The target was a rubrerythrin diiron-binding domain-containing protein from Planctomycetota, possibly a single domain of the full protein. Its binding site lay on a largely helical surface that mixed charged and hydrophobic side chains.

Target sequence: MKYENFNDGEALKLAINIEEEGLEFYSTLAKNVKDTKVKEIFSKLASDEKDHLAHFQKAYHEITSSVTAAEVCEGYTVDLYLKHLIDTGIFTQKDEAKRLAKEVKTDIDALKIGIQAEKDSILYYSEAARNTRHTAGKAAFELLANEEKKHLKLLAEQIKVLKKTVK

The starting binder was a 118-residue nanobody, numbered here sequentially rather than by an antibody scheme: EVQLVESGGGLVQPGGSLTLSCAASGSTFRDNSMAWYRQAPGKKRELVAGINFVGRTRYADSVKGRFTISRDNAKNSVYLQMNSLRAEDTAVYYCAVKEYLYDEPTHWGQGTLVTVSS

Modelled complex:
């Protein structure tokens, strides 16, 4: 994606697609993992991704129905850091999340992939919040970055629990 | 309430092409994902292609590279361009509305028959 074409609307489109990838990813993991608590965690995360989709959809429609379309369509400089966040994310690379979810072998590996996915999302939503000009978009990114931090904590805690019982 | 009307089905020879159309009426076409499903005799209904409200697409492996889903939000319409048709593509094709791309459909059209035969 060229940085000259990146604007508030495009940032939200990407977020919406990240959340759709996340919904499929966590739903698939919930079906494939063995531990009952791990299944419950992934099912909760999938449900949360639907709520996140609704928040980003609302922000997107609010921005695109604004009479000041220049704020939505005017591109802004996307530095190399943001470009690389987008290019390397599990939910932003074509078919990467689907491939990883099919290939996972253990519940601990599934949780580790989830952690990486949440880190990717936190980094992108935090950077998008910094760059987004429209207040509805900025607020949605800030809120959902914080929600993804809660996901990261939940996944990391469960890994600790499983490592204790495996030993 | 959402209503879906499919059109464009018919008889076509192998290797041929068809374009299916689905006109949606009712409240929130722009906010929803749209999809095409198909059901051959004796088989389960299966996803063919989906498109979310911002244009992200999803395809069944059996149709990748041959079929293209698109939408026109101004006309509340979704399309399926079917190229390089095979006998195995013979089915009733259904337009469907979904909240999100990976959800189950909430509303269905009546279906349009596509027959691929020599």
């Amino acid at each position: 994606m060229k940085y000259e074409n990146f604007n508030d609307g495009e940032a939200l489109k990407l977020a919406i697609n990240i959340e759709e990838e996340g919904l499929e990813f966590y739903s698939t993991l919930a079906k494939n993992v063995k531990d009952t608590k791990v299944k419950e965690i992934f099912s909760k995360l999938a449900s949360d991704e639907k709520d996140h989709l609704a928040h980003f959809q609302k922000a997107y429609h609010e921005i695109t129905s604004s009479v000041t379309a220049a704020e939505v369509c005017e591109g802004y400089t996307v530095d190399l850091y943001l470009k690389h966040l987008i290019d390397t994310g599990i939910f932003t690379q074509k078919d990467e999340a689907k491939r990883l979810a099919k290939e996972v072998k253990t519940d601990i590996d599934a949780l580790k992939i989830g952690i990486q996915a949440e880190k990717d999302s936190i980094l992108y939503y935090s950077e998008a919040a910094r760059n987004t000009r429209h207040t509805a978009g900025k607020a949605a990114f800030e809120l959902l970055a914080n929600e993804e931090k809660k996901h990261l904590k939940l996944l990391a805690e469960q890994i600790k629990v499983l490592k204790k019982t495996v030993k | 309430e959402v209503q879906l009307v499919e059109s464009g089905g018919g008889l076509v020879q192998p290797g041929g092409s068809l374009t299916l159309s689905c006109a949606a009426s009712g409240s929130t076409f722009r906010d929803n994902s749209m999809a095409w499903y198909r059901q051959a005799p004796g088989k389960k209904r299966e996803l063919v292609a989906g498109i979310n409200f911002v244009g992200r697409t999803r395809y069944a492996d059996s149709v990748k590279g041959r079929f293209t889903i698109s939408r026109d939000n101004a006309k509340n319409s979704v399309y399926l361009q079917m190229n390089s048709l095979r006998a195995e593509d013979t089915a009733v094709y259904y337009c469907a509305v979904k909240e999100y791309l990976y959800d189950e459909p909430t509303h269905w059209g009546q279906g349009t028959l596509v027959t691929v035969s020599s």

All structures and outcomes below were computed, and no affinity was measured. Each round introduced one or two swaps into the template, meaning the best design so far, and swaps were carried forward only where stated.

Round 1 introduced Ser33Arg into CDR1, where the serine had only grazed target Glu20. Bearing this swap, the binder was predicted to bind less strongly. No reliable pose emerged, so the cause remained unclear, although the longer side chain may have been hard to accommodate in this template.

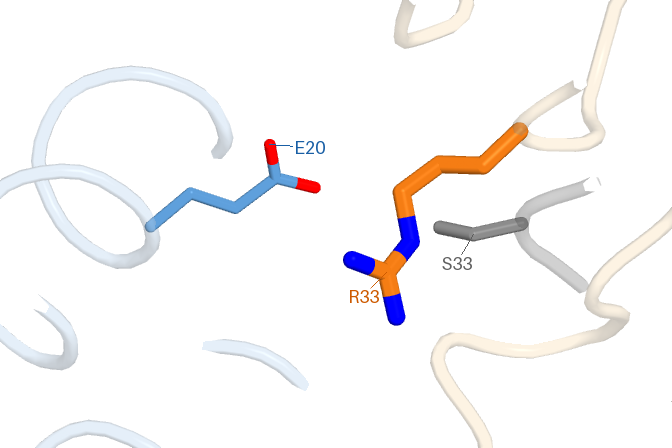
Ser33Arg is shown beside target Glu20, with the old side chain gray, the new one orange and target residues blue. Dashes in these pictures mark polar contacts in a single prediction; the text counts only contacts that most of the models share.

Round 2 tested Arg58Asn in CDR2, at a residue in marginal contact with target Glu24. Its predicted effect was to weaken binding greatly. The complex could not be modelled with confidence, but removing a positive charge near an acidic surface was a plausible cause.

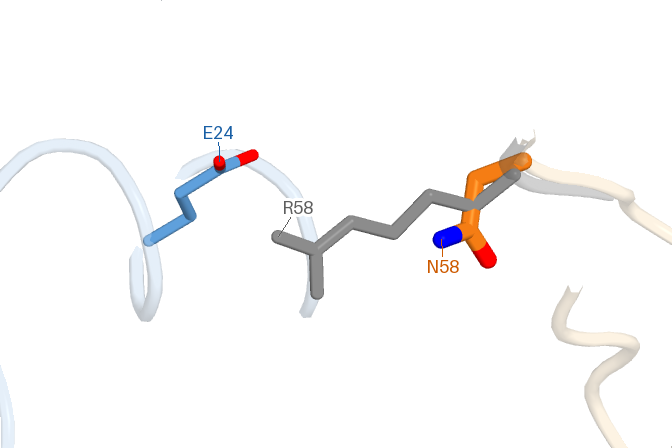
Arg58Asn is shown near target Glu24, with the variant superimposed on the template's pose.

In round 3, Tyr102His replaced a CDR3 tyrosine that lay against target Glu20 and Glu24 and hydrogen-bonded to the latter. In this binder, the swap sharply reduced predicted binding. The variant's placement was uncertain; the smaller ring may have lacked tyrosine's reach and contact surface.

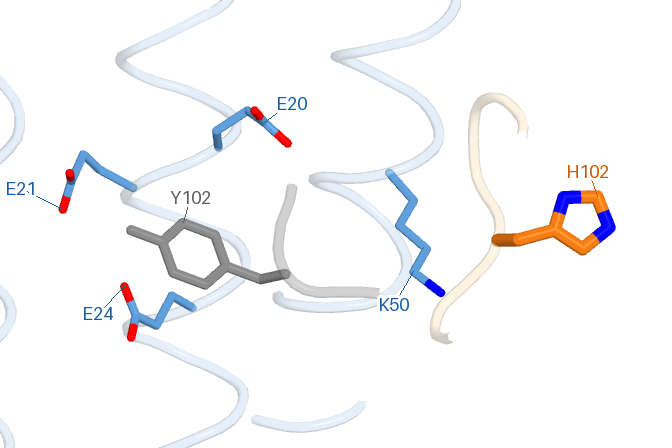
Tyr102His is overlaid on the template's pose, with target Glu20, Glu21, Glu24 and Lys50.

Round 4 made the CDR3 swap Tyr100Gln, where the ring had rested on target Lys50 and Leu53. Given this swap, computed binding dropped. No dependable structure resulted, but glutamine probably offered less nonpolar surface to the leucine and the lysine's hydrocarbon stem.

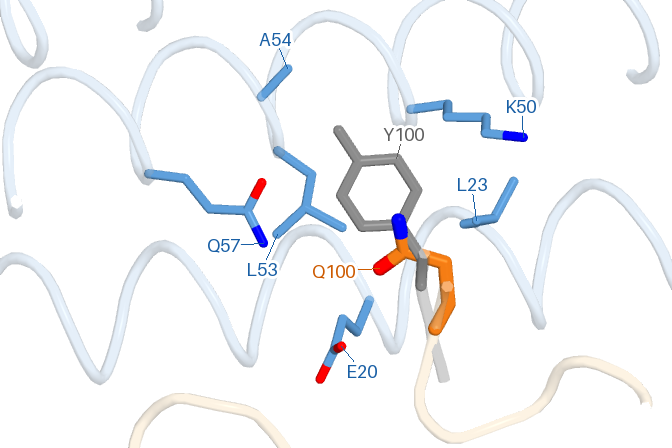
Tyr100Gln is shown among target residues including Leu23, Lys50 and Leu53.

Round 5 examined Phe53Tyr, at a CDR2 residue nestled among target Ile16, Gln57, Tyr60 and His61. Relative to the template, the swap made the modelled interaction far weaker. The binding mode was unresolved, though the added hydroxyl may have been too bulky or polar for this partly hydrophobic patch.

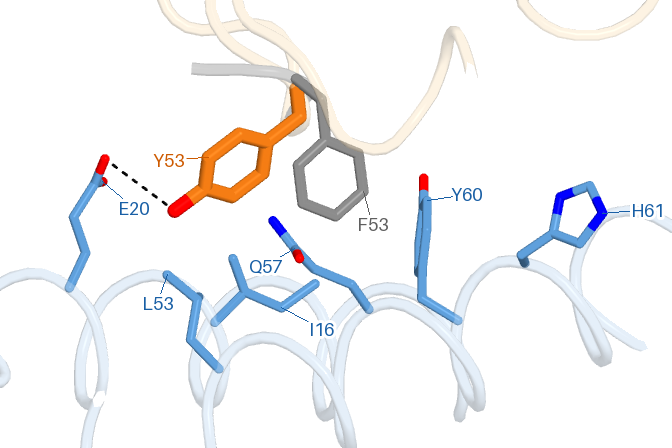
Phe53Tyr is shown with target residues including Ile16, Gln57, Tyr60 and His61.

In round 6, Phe53Gln replaced the same ring, with the same target neighbours. With this swap, the binder was expected to bind less strongly. Again no trustworthy pose was obtained, and the two results suggested that the position disfavored polar groups.

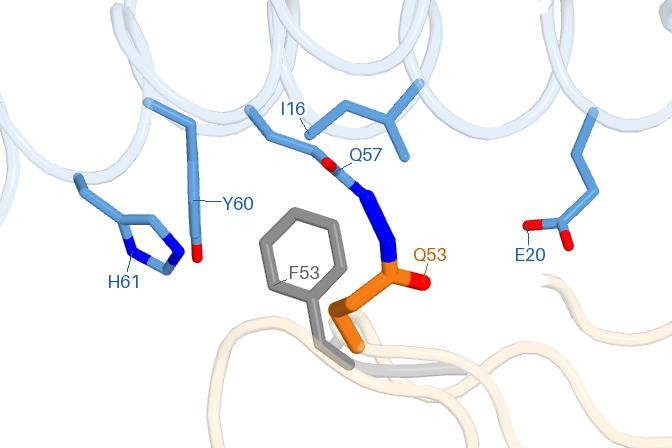
Phe53Gln is shown with target Ile16, Glu20, Gln57, Tyr60 and His61.

Round 7 introduced Glu99Lys at a CDR3 position with no persistent target contact. The swap's computed effect was to strengthen binding, and the variant became the template. Lys99 merely brushed target Gln57, so direct contacts did not explain the gain. The charge reversal may have eased repulsion from the site's glutamates.

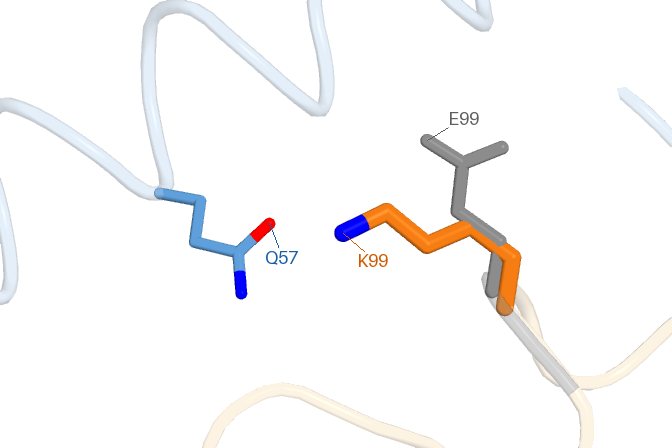
Glu99Lys is shown beside target Gln57.

Round 8 tested Tyr102Lys, replacing the ring that contacted target Glu20 and hydrogen-bonded to Glu24. In this binder, the swap greatly reduced modelled binding. Lys102 found no stable partner. Binder Arg56 gained a salt bridge to target Glu20 and binder Leu101 met target Leu53, but hydrogen bonds from binder Asn52 to target Asn17 and from the Leu101 backbone to Glu20 disappeared. A complementary charge apparently could not replace the ring's packing.

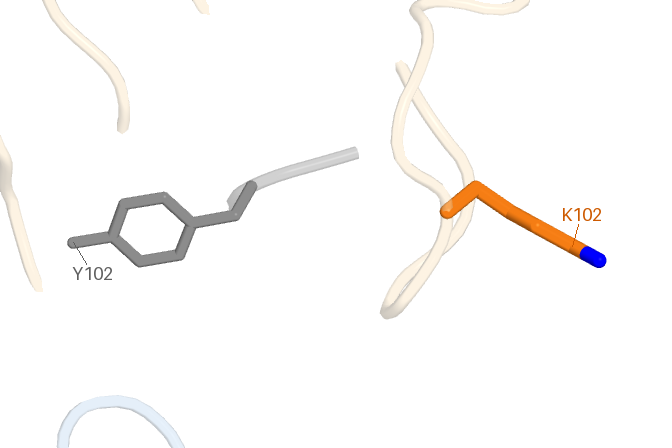
Tyr102Lys is shown with the template superimposed on the new pose and no target residue near enough to draw.

Round 9 combined Phe53Tyr and Tyr100Met. In this template, the phenylalanine touched target Ile16, Gln57 and His61, and the tyrosine touched target Lys50 and Leu53. Given both swaps, predicted binding fell steeply, and no pose was well supported. Phe53Tyr had been damaging alone, so the methionine's share could not be judged.

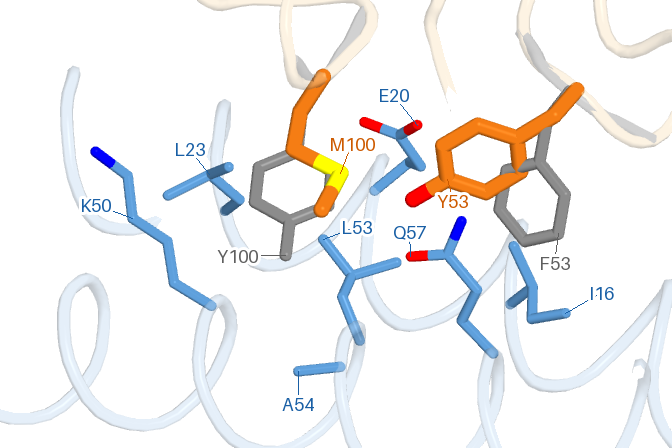
Phe53Tyr and Tyr100Met are overlaid on the template's pose, near target Ile16, Lys50, Leu53 and Gln57.

In round 10, Tyr100Asn shortened the side chain lying on target Lys50 and Leu53. Compared with the template, the predicted interaction was weaker. Asn100 kept only the Leu53 contact, while binder Asn52, Arg56 and Leu101 settled against target Glu20. These additions seemingly did not make up for the ring's broad surface.

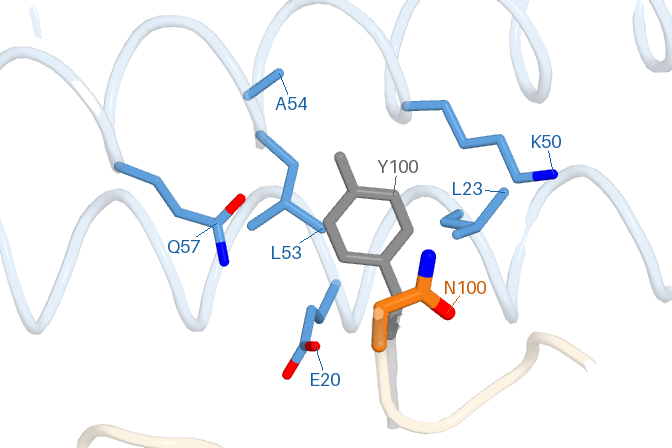
Tyr100Asn is shown with target residues including Glu20, Lys50 and Leu53.

Round 11 paired Tyr100Phe with Tyr102Arg. The first tyrosine had contacted target Lys50 and Leu53, and the second target Glu20 and Glu24. Bearing both swaps, the binder was predicted to bind far less strongly. It could not be placed reliably. Earlier results cast suspicion on the loss of Tyr102, but neither swap was isolated.

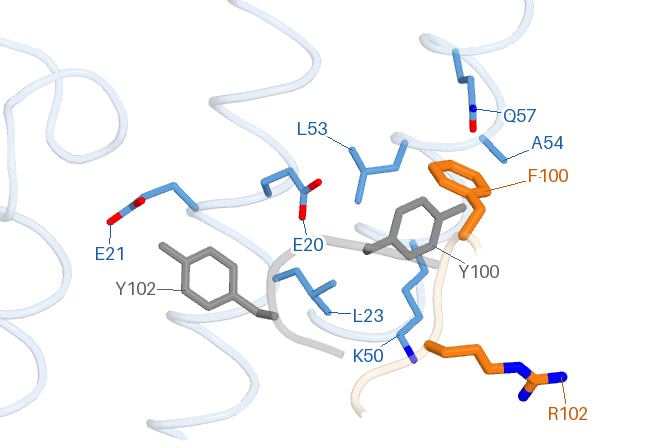
Tyr100Phe and Tyr102Arg are overlaid on the template's pose, near target Glu20, Glu21, Lys50 and Leu53.

Round 12 combined Ser33Arg with Arg56Gly. The serine lightly touched target Glu20, while the CDR2 arginine lay against target Asn17 and formed a salt bridge with Glu21. The pair's predicted effect was to strengthen binding, and both swaps entered the template.

Arg33 formed a salt bridge with target Glu20 and a hydrogen bond with Gln57, which lost its bond to the backbone of binder Asp31. Gly56 scarcely reached Asn17, but binder Arg58 now paired with Glu21. Binder Leu101 and Tyr102 also gained packing against target Glu20 and Ser27, respectively. Because Ser33Arg alone had fared worse in round 1, its value probably depended on context. Removing Arg56 may have relieved crowding of positive side chains, although Lys99 was also now present and Arg56Gly was never tested alone.

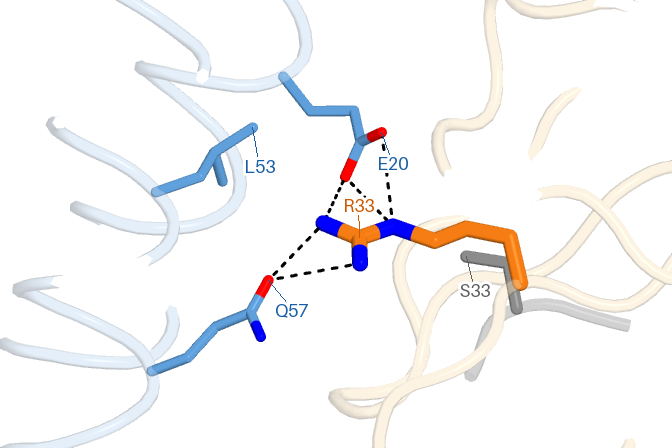
Ser33Arg is shown with target Glu20, Leu53 and Gln57.

Round 13 tested Tyr102Glu, at a tyrosine that now rested on target Glu24 and Ser27 and hydrogen-bonded to target Lys31. In this binder, the swap severely reduced computed binding. Glu102 made no lasting contact, binder Arg33 lost its bond to target Gln57, and binder Tyr100 traded target Leu23 and Lys50 for Gln57. Binder Asn52 gained packing on target Glu20. Since either charge at position 102 had fared poorly, loss of the tyrosine was the likelier common cause.

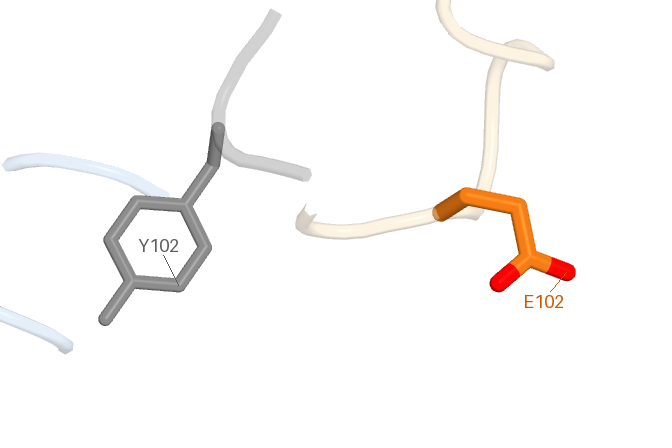
Tyr102Glu is shown with the template superimposed on the new pose and no target residue within drawing range.

In round 14, Asp31Arg replaced a CDR1 residue hydrogen-bonded to target His61. Given this swap, expected binding dropped sharply. Arg31 only skimmed target Gln57 and His61, and binder Tyr102 lost its bond to target Lys31. A short hydrogen-bond acceptor probably suited the histidine better than a long cation did.

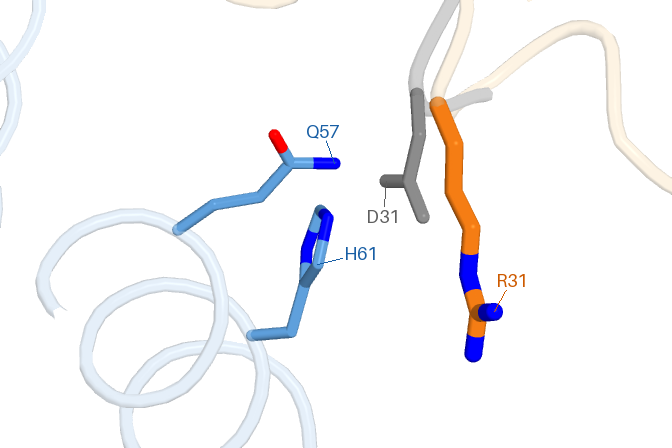
Asp31Arg is shown with target Gln57 and His61.

Round 15 joined Val54Ile with Tyr100Gly. The CDR2 valine sat against target Lys13, Ile16 and Tyr60, and the tyrosine against target Leu23, Lys50 and Leu53. Relative to the template, the pair made the predicted interaction far weaker and left the pose uncertain. Removing the ring was a plausible cause, but crowding by isoleucine could not be excluded.

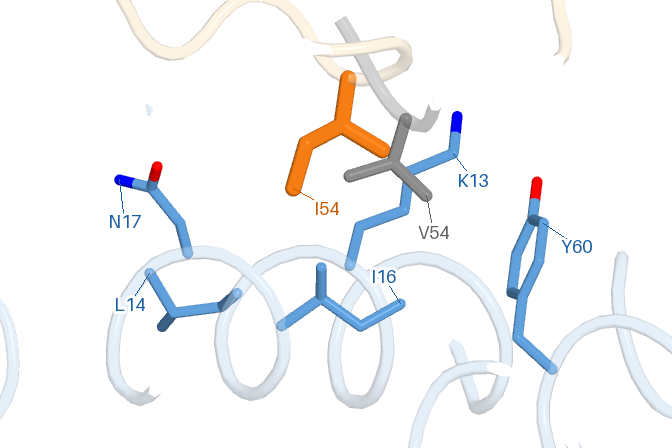
Val54Ile is shown with target residues including Lys13, Ile16 and Tyr60.

Round 16 combined Asp31Lys and Arg33Tyr. The aspartate had bonded to target His61, and the arginine to target Glu20 and Gln57. Carrying these swaps, the binder was modelled as binding much less strongly. No credible pose was available. Both swaps may have disrupted polar pairings, but their effects could not be separated.

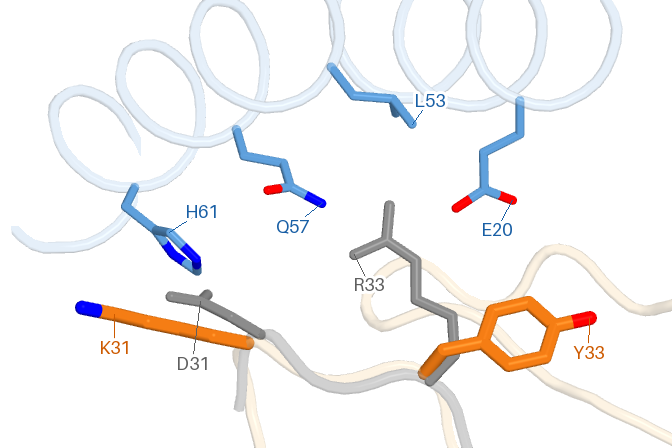
Asp31Lys and Arg33Tyr are shown with target Glu20, Leu53, Gln57 and His61.

Round 17 introduced Phe53Met, where the ring contacted target Ile16, Gln57, Tyr60 and His61. Its computed effect was to strengthen binding, and the swap was kept. Met53 retained only the Ile16 and Gln57 contacts, so added contact at this position did not explain the gain. A flexible, nonpolar chain may have fitted more comfortably while avoiding the polarity of tyrosine and glutamine.

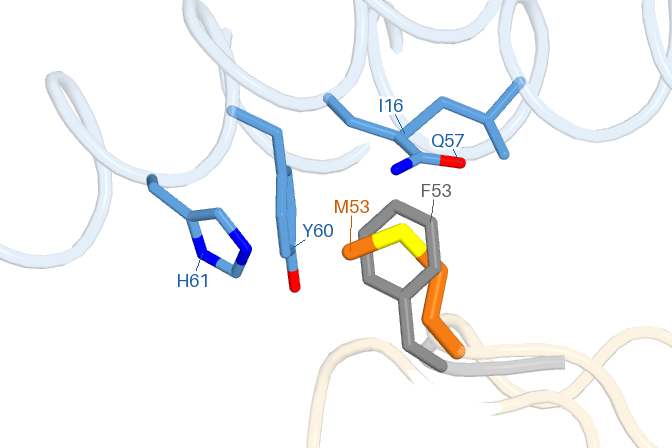
Phe53Met is shown with target Ile16, Gln57, Tyr60 and His61.

The best design overall came from round 17 and carried Ser33Arg, Phe53Met, Arg56Gly and Glu99Lys. Its interface was confidently modelled, and its predicted binding was far stronger than that of the starting nanobody.

Final sequence: EVQLVESGGGLVQPGGSLTLSCAASGSTFRDNRMAWYRQAPGKKRELVAGINMVGGTRYADSVKGRFTISRDNAKNSVYLQMNSLRAEDTAVYYCAVKKYLYDEPTHWGQGTLVTVSS

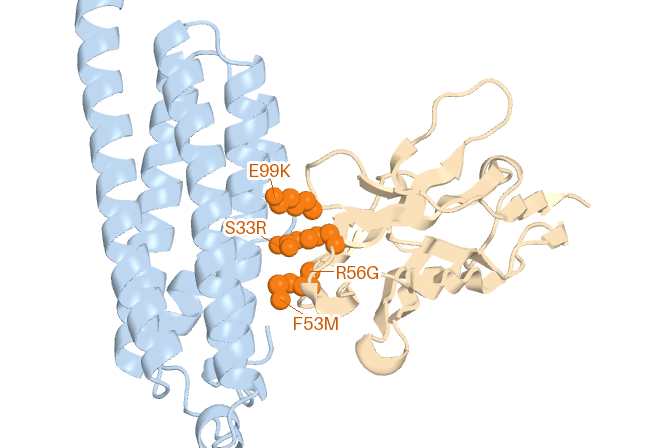
The whole final complex is shown with the target pale blue, the binder pale orange and the side chains that differ from the start as orange spheres.

Taken together, the predictions favored a binder that met the target's acidic stretch with well-placed arginines: Arg33 against target Glu20, and Arg58 against target Glu21 and Glu24. Arg33 was favored in the company of Gly56 and Lys99, and lysine was preferred to glutamate at position 99. Binder Asn52 and the Leu101 backbone supplied further hydrogen bonds to Glu20, while binder Arg30 rested on target His61 and framework Lys64 paired with target Asp95, although none of these binder positions was varied.

Around this polar centre, the models favored nonpolar side chains at binder positions 53 and 54 near target Ile16, Tyr100 over target Leu23, Lys50 and Leu53, Tyr102 against target Glu24, Ser27 and Lys31, and Asp31 beside target His61. They disfavored polar groups at binder position 53, amide side chains at 58 or 100, and every tested replacement of Tyr102. Positive charge was not favored indiscriminately, since arginine at 31 and lysine at 102 each greatly weakened predicted binding.